Engineer: The target is a eukaryotic Macro domain-containing protein.

Target sequence: MEIITYQEFQGDLFSGTDDFALCHCVSRDYNMGKGIATIFKNRFGRVEELKAQNANIGGCSFLNDNGRFLYYLVTKEKYFQKPTYESLTQSLVCLKNHCLRHGVTRIAMPKIGCGLDKLVWNRVREIILDTFSNSGIAIRVYSI

Starting minibinder sequence: NKGKKKTKRTRRIEAKIRRLRRELRKMQREHRRLRREIEETGSGKAKAALKALIKRSAKVFLKDSAEVVKLGHPGLSKTKVAN

The two are predicted to dock like this:
Amino acid sequence: MEIITYQEFQGDLFSGTDDFALCHCVSRDYNMGKGIATIFKNRFGRVEELKAQNANIGGCSFLNDNGRFLYYLVTKEKYFQKPTYESLTQSLVCLKNHCLRHGVTRIAMPKIGCGLDKLVWNRVREIILDTFSNSGIAIRVYSI
Amino acid sequence: NKGKKKTKRTRRIEAKIRRLRRELRKMQREHRRLRREIEETGSGKAKAALKALIKRSAKVFLKDSAEVVKLGHPGLSKTKVAN
Repeated sequence: MEIITYQEFQGDLFSGTDDFALCHCVSRDYNMGKGIATIFKNRFGRVEELKAQNANIGGCSFLNDNGRFLYYLVTKEKYFQKPTYESLTQSLVCLKNHCLRHGVTRIAMPKIGCGLDKLVWNRVREIILDTFSNSGIAIRVYSI
Repeated sequence: NKGKKKTKRTRRIEAKIRRLRRELRKMQREHRRLRREIEETGSGKAKAALKALIKRSAKVFLKDSAEVVKLGHPGLSKTKVAN
């Protein structure tokens, strides 16, 4: 039996999630000029630290934030471009592998790849479920 | 200013969430320890313990989620349970 703990919440990603890992999508240029990425930039900063990690499209970069990780899924080259389902999948695998290595068991995220990025949520949901199946990592998705 | 005074119900839900989060943090530390033991030794006993821990952790996480929904945070409306 495949086991996945997955939930969708309507609410503020940043409320009550101080001890969750967080993730969201960025471009390789880390412009972070619109959407939830602006909130990550304003709250956590450290953009030069992220750039220094040299993550490629299909990878991820991360920050340690008071003992929990913040993950930046690099899904496209420039802020004005769109990710593909493949680049998002590859970034999620990168995220999962880092979590397994570092003992992260709980991730909160927005509806990644949707809105400005134009991917279809039902398809992205299936990618998340497939990627994290049997990982021991619980996923909580927040939307307003 | 509607949120300046918490009800007894709200305080009880928040207390339960805090207990569940303490339990989850303890399980996360044990998860990390077991994964290192598996990586270092390949222990079959550690693999079995990790499987059991994952199942217990999922139950606690779902209880936490149910309490968060009860708390009535703006927009909390939907939970999809793992298959």

Analyst: All structures and effects on binding here are computed predictions, not laboratory measurements.

Engineer: The first step changes binder leucine 24 to alanine, in the first helix, where leucine rests against target Arg106. Is that bad news for binding?

Analyst: No, the prediction is neutral, so the starting design remains the baseline. Alanine only grazes Arg106, suggesting that the leucine contact contributes little.

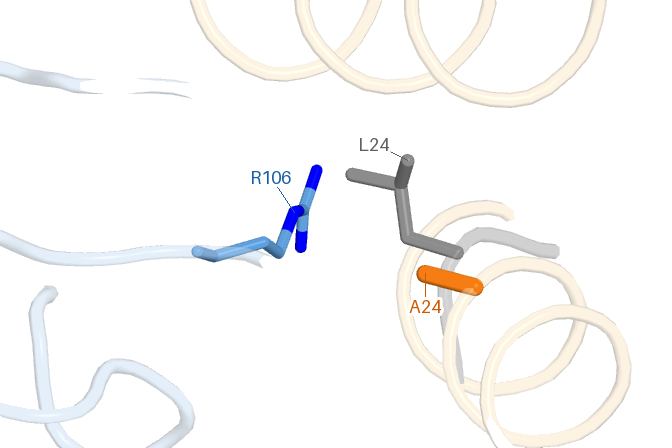
Leucine 24 to alanine, with the old side chain gray, the new one orange and target Arg106 blue. In every panel, a dashed line is a polar contact in that particular model; the text follows the consensus of the predictions, so the two can differ.

Engineer: Arg35, in the binder's first helix, just brushes target Leu100. Is arginine 35 to aspartate better, worse or equivalent?

Analyst: Far worse in the prediction, with no reliable bound arrangement. That faint contact doesn't explain the loss, though reversing the charge may matter.

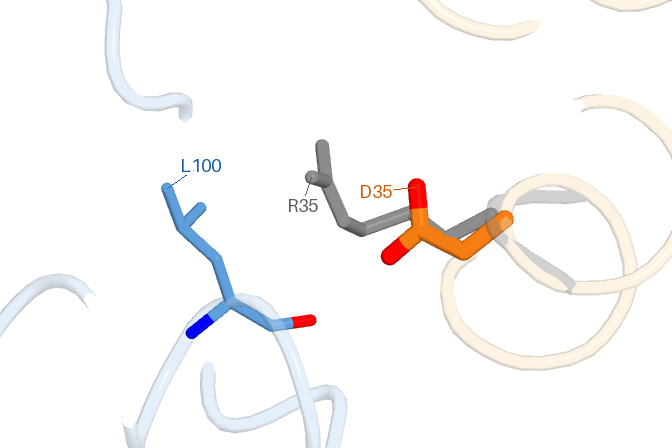
Arginine 35 to aspartate, overlaid on the baseline pose beside target Leu100.

Engineer: Phe61, in the binder's second helix, nestles among target Thr5, Phe20, Arg106, Ala138 and Arg140. Is phenylalanine 61 to glutamate deleterious?

Analyst: Yes, predicted binding is weaker. Glutamate forms salt bridges with both arginines but loses Phe20, and the binder's first helix sheds contacts too. Charge pairing apparently cannot replace an aromatic ring in this partly hydrophobic pocket.

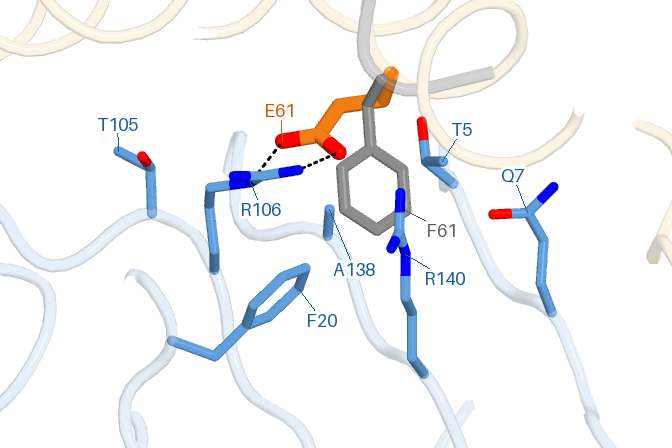
Phenylalanine 61 to glutamate among target Thr5, Phe20, Arg106, Ala138 and Arg140.

Engineer: Take phenylalanine 61 to aspartate, in that same pocket, with valine 69 to isoleucine, where the binder's second helix skims target Phe9. Does the pair strengthen binding?

Analyst: No, modelled binding gets much weaker, and no dependable complex emerges. Losing the ring is the likely cause, although this step doesn't separate the changes.

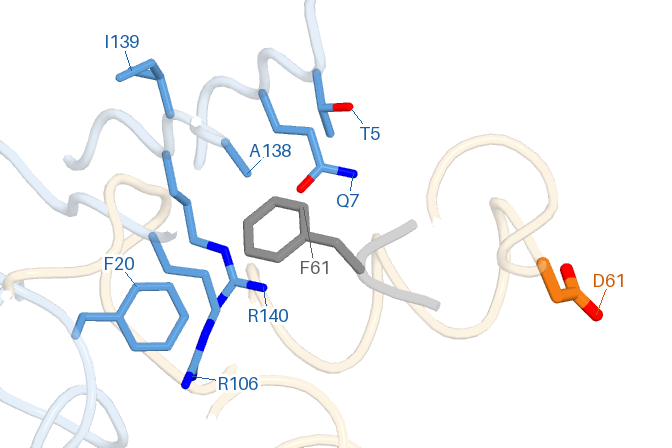
Phenylalanine 61 to aspartate, overlaid on the baseline pose near target Phe20, Arg106 and Arg140.

Engineer: Which way does affinity shift with arginine 35 to proline plus threonine 79 to glycine? The arginine grazes target Leu100, while the threonine, in the binder's strand, lies against target Gln7.

Analyst: Sharply downward in the prediction, with no convincing placement of the binder. Proline can disrupt a helix and glycine can loosen a strand, so either could be responsible.

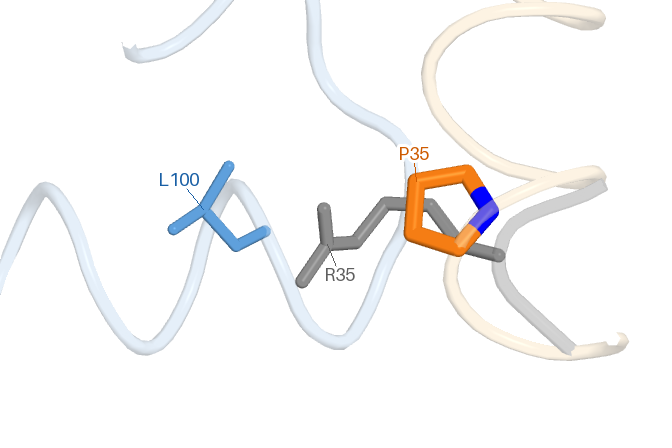
Arginine 35 to proline, overlaid on the baseline pose beside target Leu100.

Engineer: Next come arginine 32 to leucine and serine 77 to threonine. The arginine, in the binder's first helix, touches target Gly103; the serine, in its strand, has no steady partner. Does binding suffer?

Analyst: No, predicted binding rises greatly, and both changes enter the baseline. Leu32 sits against target His102 and Gly103, while Thr77 lightly touches target Glu8, Phe9 and Gln10. Binder His31 also gains target Gly136, and binder Phe61 gains target Gln7. Leucine may fit the target loop better, and threonine's branched side chain favors strands, but neither can take sole credit.

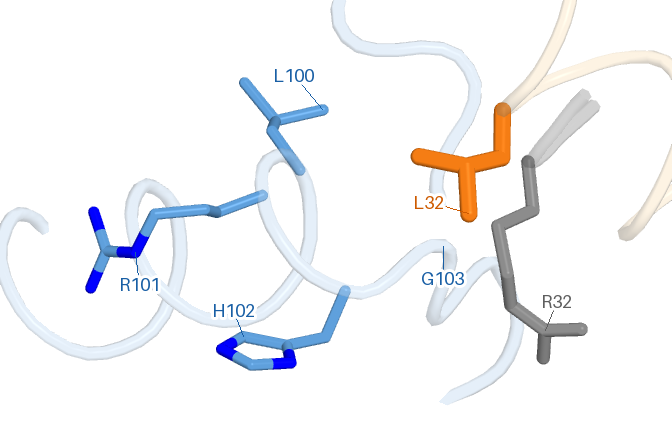
Arginine 32 to leucine beside target Leu100, Arg101, His102 and Gly103.

Engineer: Evaluate phenylalanine 61 to threonine. The binder's ring now touches target Thr5, Gln7, Phe20, Arg106, Ala138 and Arg140.

Analyst: A far worse binder is predicted, without a trustworthy pose. Threonine is uncharged, so the shared problem at this position is probably the missing bulky ring.

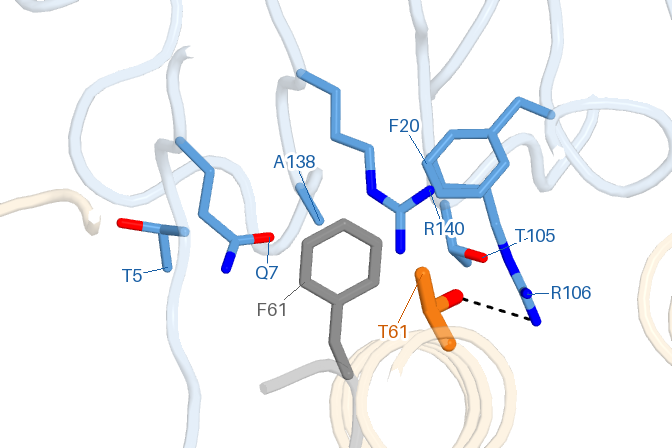
Phenylalanine 61 to threonine among target Thr5, Gln7, Phe20, Arg106 and Arg140.

Engineer: Lys78, in the binder's strand, makes glancing contact with target Tyr6, Gln7, Glu8 and Arg125. Is lysine 78 to glutamine harmful?

Analyst: No, it is computed to be neutral, and the baseline keeps lysine. Glutamine hydrogen-bonds to target Gln7, rests on Phe9 and pairs backbones with Glu8. Backbone pairing needs no particular side chain, which may explain the tolerance.

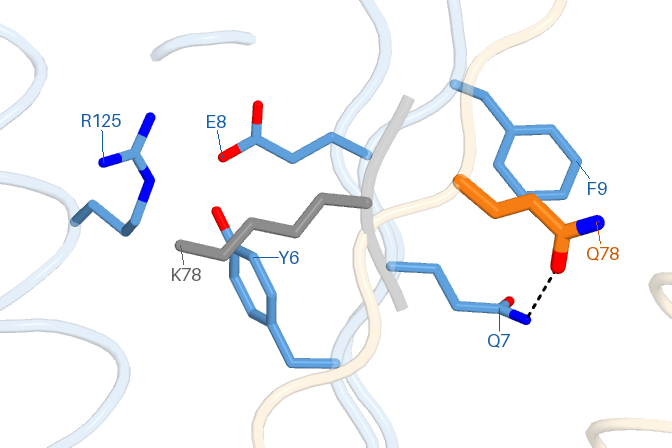
Lysine 78 to glutamine near target Tyr6, Gln7, Glu8, Phe9 and Arg125.

Engineer: Near the end of that strand, binder Ala82 lies against target Glu2 and Ile3. Does alanine 82 to histidine strengthen binding?

Analyst: No, expected binding stays about the same, so alanine remains. Histidine touches Glu2 alone; this edge of the interface probably has room to spare.

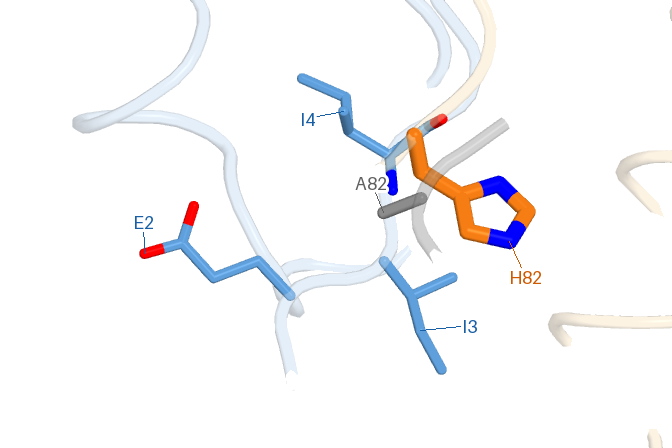
Alanine 82 to histidine beside target Glu2, Ile3 and Ile4.

Engineer: Gln28, in the binder's first helix, hydrogen-bonds to target Thr105, Arg106 and the Gly103 backbone. Where does glutamine 28 to arginine move affinity?

Analyst: Downward; predicted affinity drops steeply. Arginine keeps the Gly103 bond and still touches Thr105, but the hydrogen bonds to Thr105 and Arg106 disappear. A longer, positive side chain likely fits poorly beside the target's own arginine.

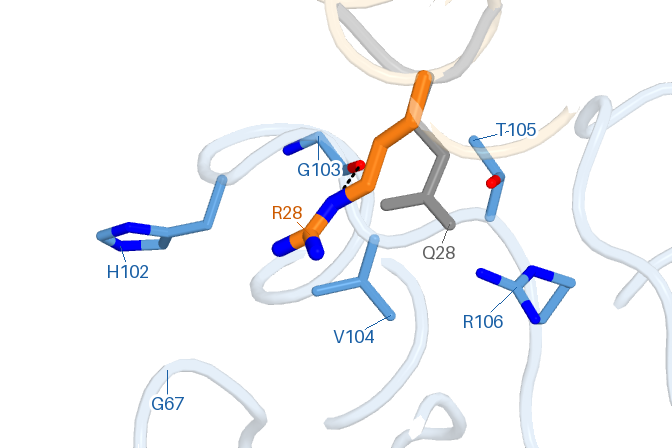
Glutamine 28 to arginine near target Gly103, Thr105 and Arg106.

Engineer: Ser65, in the binder's second helix, hydrogen-bonds to target Gln7 and Arg140 and touches Phe9. Is serine 65 to leucine bad news?

Analyst: Yes, modelled binding suffers. Leucine touches the same residues but makes neither hydrogen bond. This fairly polar spot seems to prefer a small polar side chain to a bulky hydrophobic one.

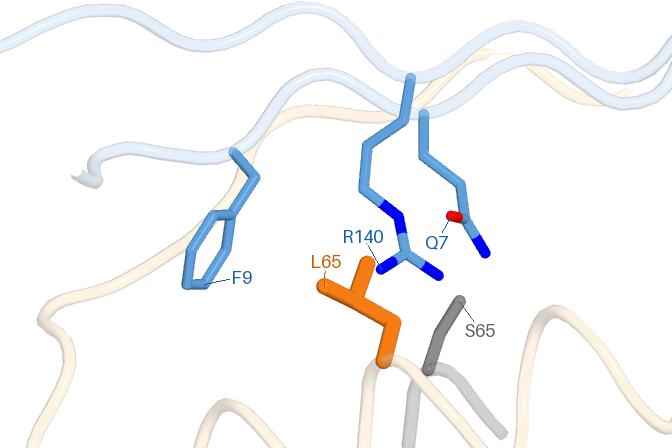
Serine 65 to leucine beside target Gln7, Phe9 and Arg140.

Engineer: How does phenylalanine 61 to aspartate with serine 65 to alanine compare? That replaces the binder's ring against target Phe20 and its hydroxyl bonded to target Gln7 and Arg140.

Analyst: It is predicted to bind far worse, with no credible docked structure. That fits the other losses of the ring, though alanine's share is unknown.

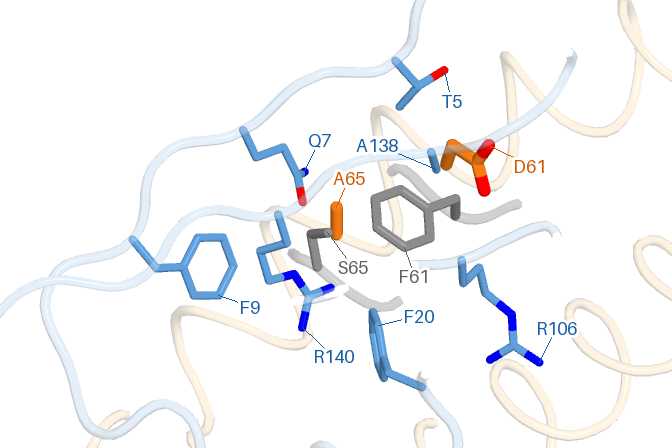
Phenylalanine 61 to aspartate and serine 65 to alanine, overlaid on the baseline pose near target Gln7, Phe9, Phe20 and Arg140.

Engineer: Pro74, in the loop before the binder's strand, scarcely reaches target Phe9, Gln10 and Gly11. Is proline 74 to valine deleterious?

Analyst: No, it brings a large predicted advantage and joins the baseline. Valine settles against Phe9 and Gly11. Binder Lys78 and Lys80 gain contacts with target Arg125 and Tyr6, respectively, although binder Ser65 loses its bond to target Arg140. Valine probably improves hydrophobic contact, and removing proline's backbone constraint may help the strand lie along the target.

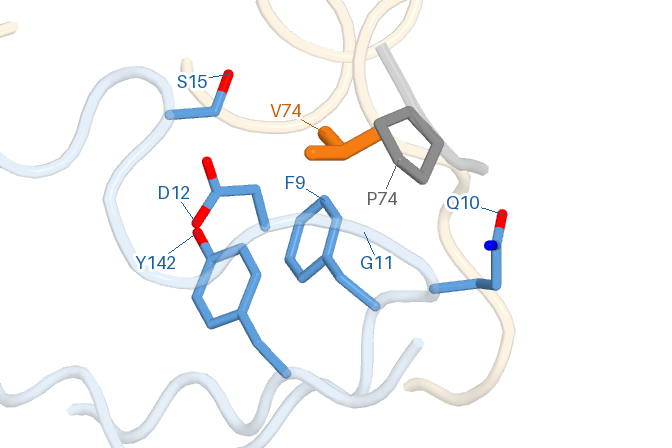
Proline 74 to valine near target Phe9, Gln10 and Gly11.

Engineer: Do glutamine 28 to glutamate and arginine 35 to glutamine together strengthen binding? Binder Gln28 still bonds to target Gly103, Thr105 and Arg106, and binder Arg35 now leans on target Leu100.

Analyst: No, computed binding stays about level, and neither is kept. Glu28 loses the Gly103 bond, retains the Thr105 bond and forms a salt bridge with Arg106. Gln35 hydrogen-bonds to the Leu100 backbone. Both look like workable polar substitutes, though their effects could offset each other.

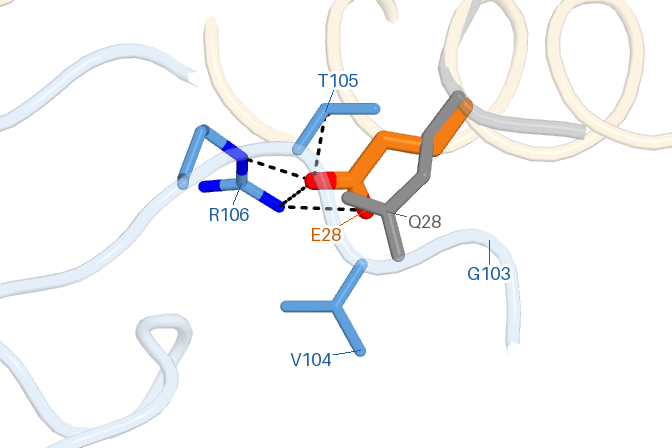
Glutamine 28 to glutamate beside target Gly103, Val104, Thr105 and Arg106.

Engineer: Binder Ala82 now shares a backbone hydrogen bond with target Ile4. Predict the direction for alanine 82 to valine.

Analyst: Neither direction; expected affinity is about unchanged, and alanine stays. Valine keeps that bond and adds packing against Ile4, apparently too peripheral to matter.

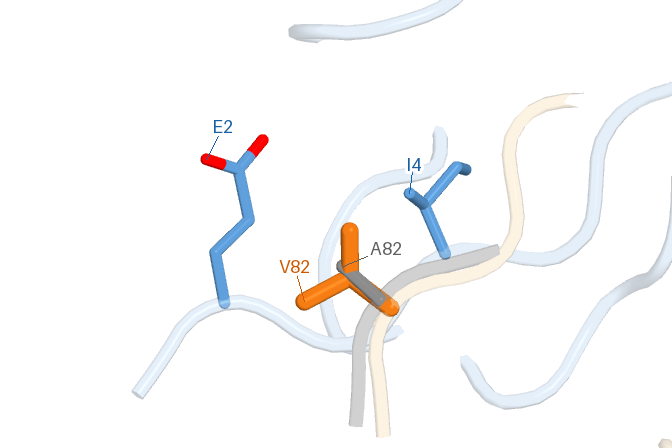
Alanine 82 to valine beside target Glu2 and Ile4.

Engineer: Thr79, in the binder's strand, now only skims target Tyr6 and Gln7. Is threonine 79 to asparagine bad news?

Analyst: No, it's neutral in the prediction, and the baseline holds. Asparagine adds a hydrogen bond to Gln7, which may merely replace one with water.

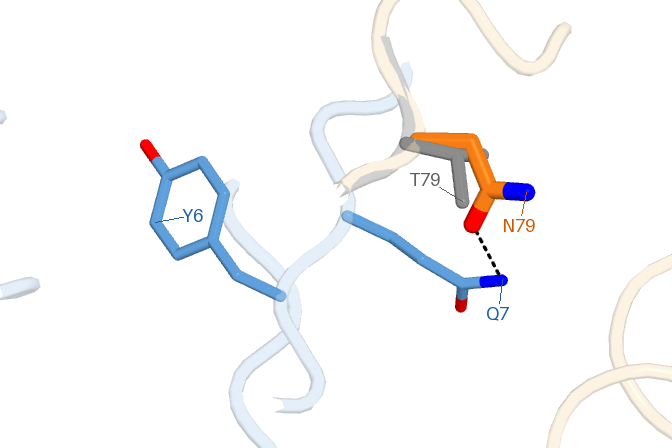
Threonine 79 to asparagine beside target Tyr6 and Gln7.

Engineer: Which design ranks best overall?

Analyst: The one carrying arginine 32 to leucine, proline 74 to valine and serine 77 to threonine. It is predicted to bind far better than the start, with a confidently modelled interface.

Final sequence: NKGKKKTKRTRRIEAKIRRLRRELRKMQREHLRLRREIEETGSGKAKAALKALIKRSAKVFLKDSAEVVKLGHVGLTKTKVAN

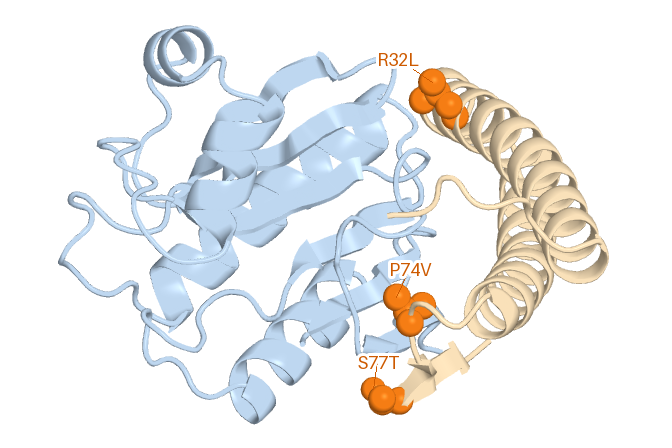
The final complex, with the target pale blue, the binder pale orange and side chains that differ from the start as orange spheres.

Engineer: So what does this target want from a binder?

Analyst: The predictions favor an aromatic anchor, binder Phe61, in the pocket around target Phe20, Arg106 and Arg140. They favor a small polar residue at binder position 65, facing target Gln7, and a hydrogen-bond acceptor at 28, facing target Thr105 and Arg106. Hydrophobic valine suits binder position 74 against target Phe9, and binder Leu32 and Thr77 are favored as a pair. The binder's strand pairs backbones with target Ile4, Tyr6, Glu8 and Gln10, while the side-chain swaps at its positions 78, 79 and 82 make little difference.

On the binder, the predictions argue against acidic or small residues at 61, even with target arginines nearby, and against arginine at 28, leucine at 65, aspartate at 35, or proline at 35 combined with glycine at 79.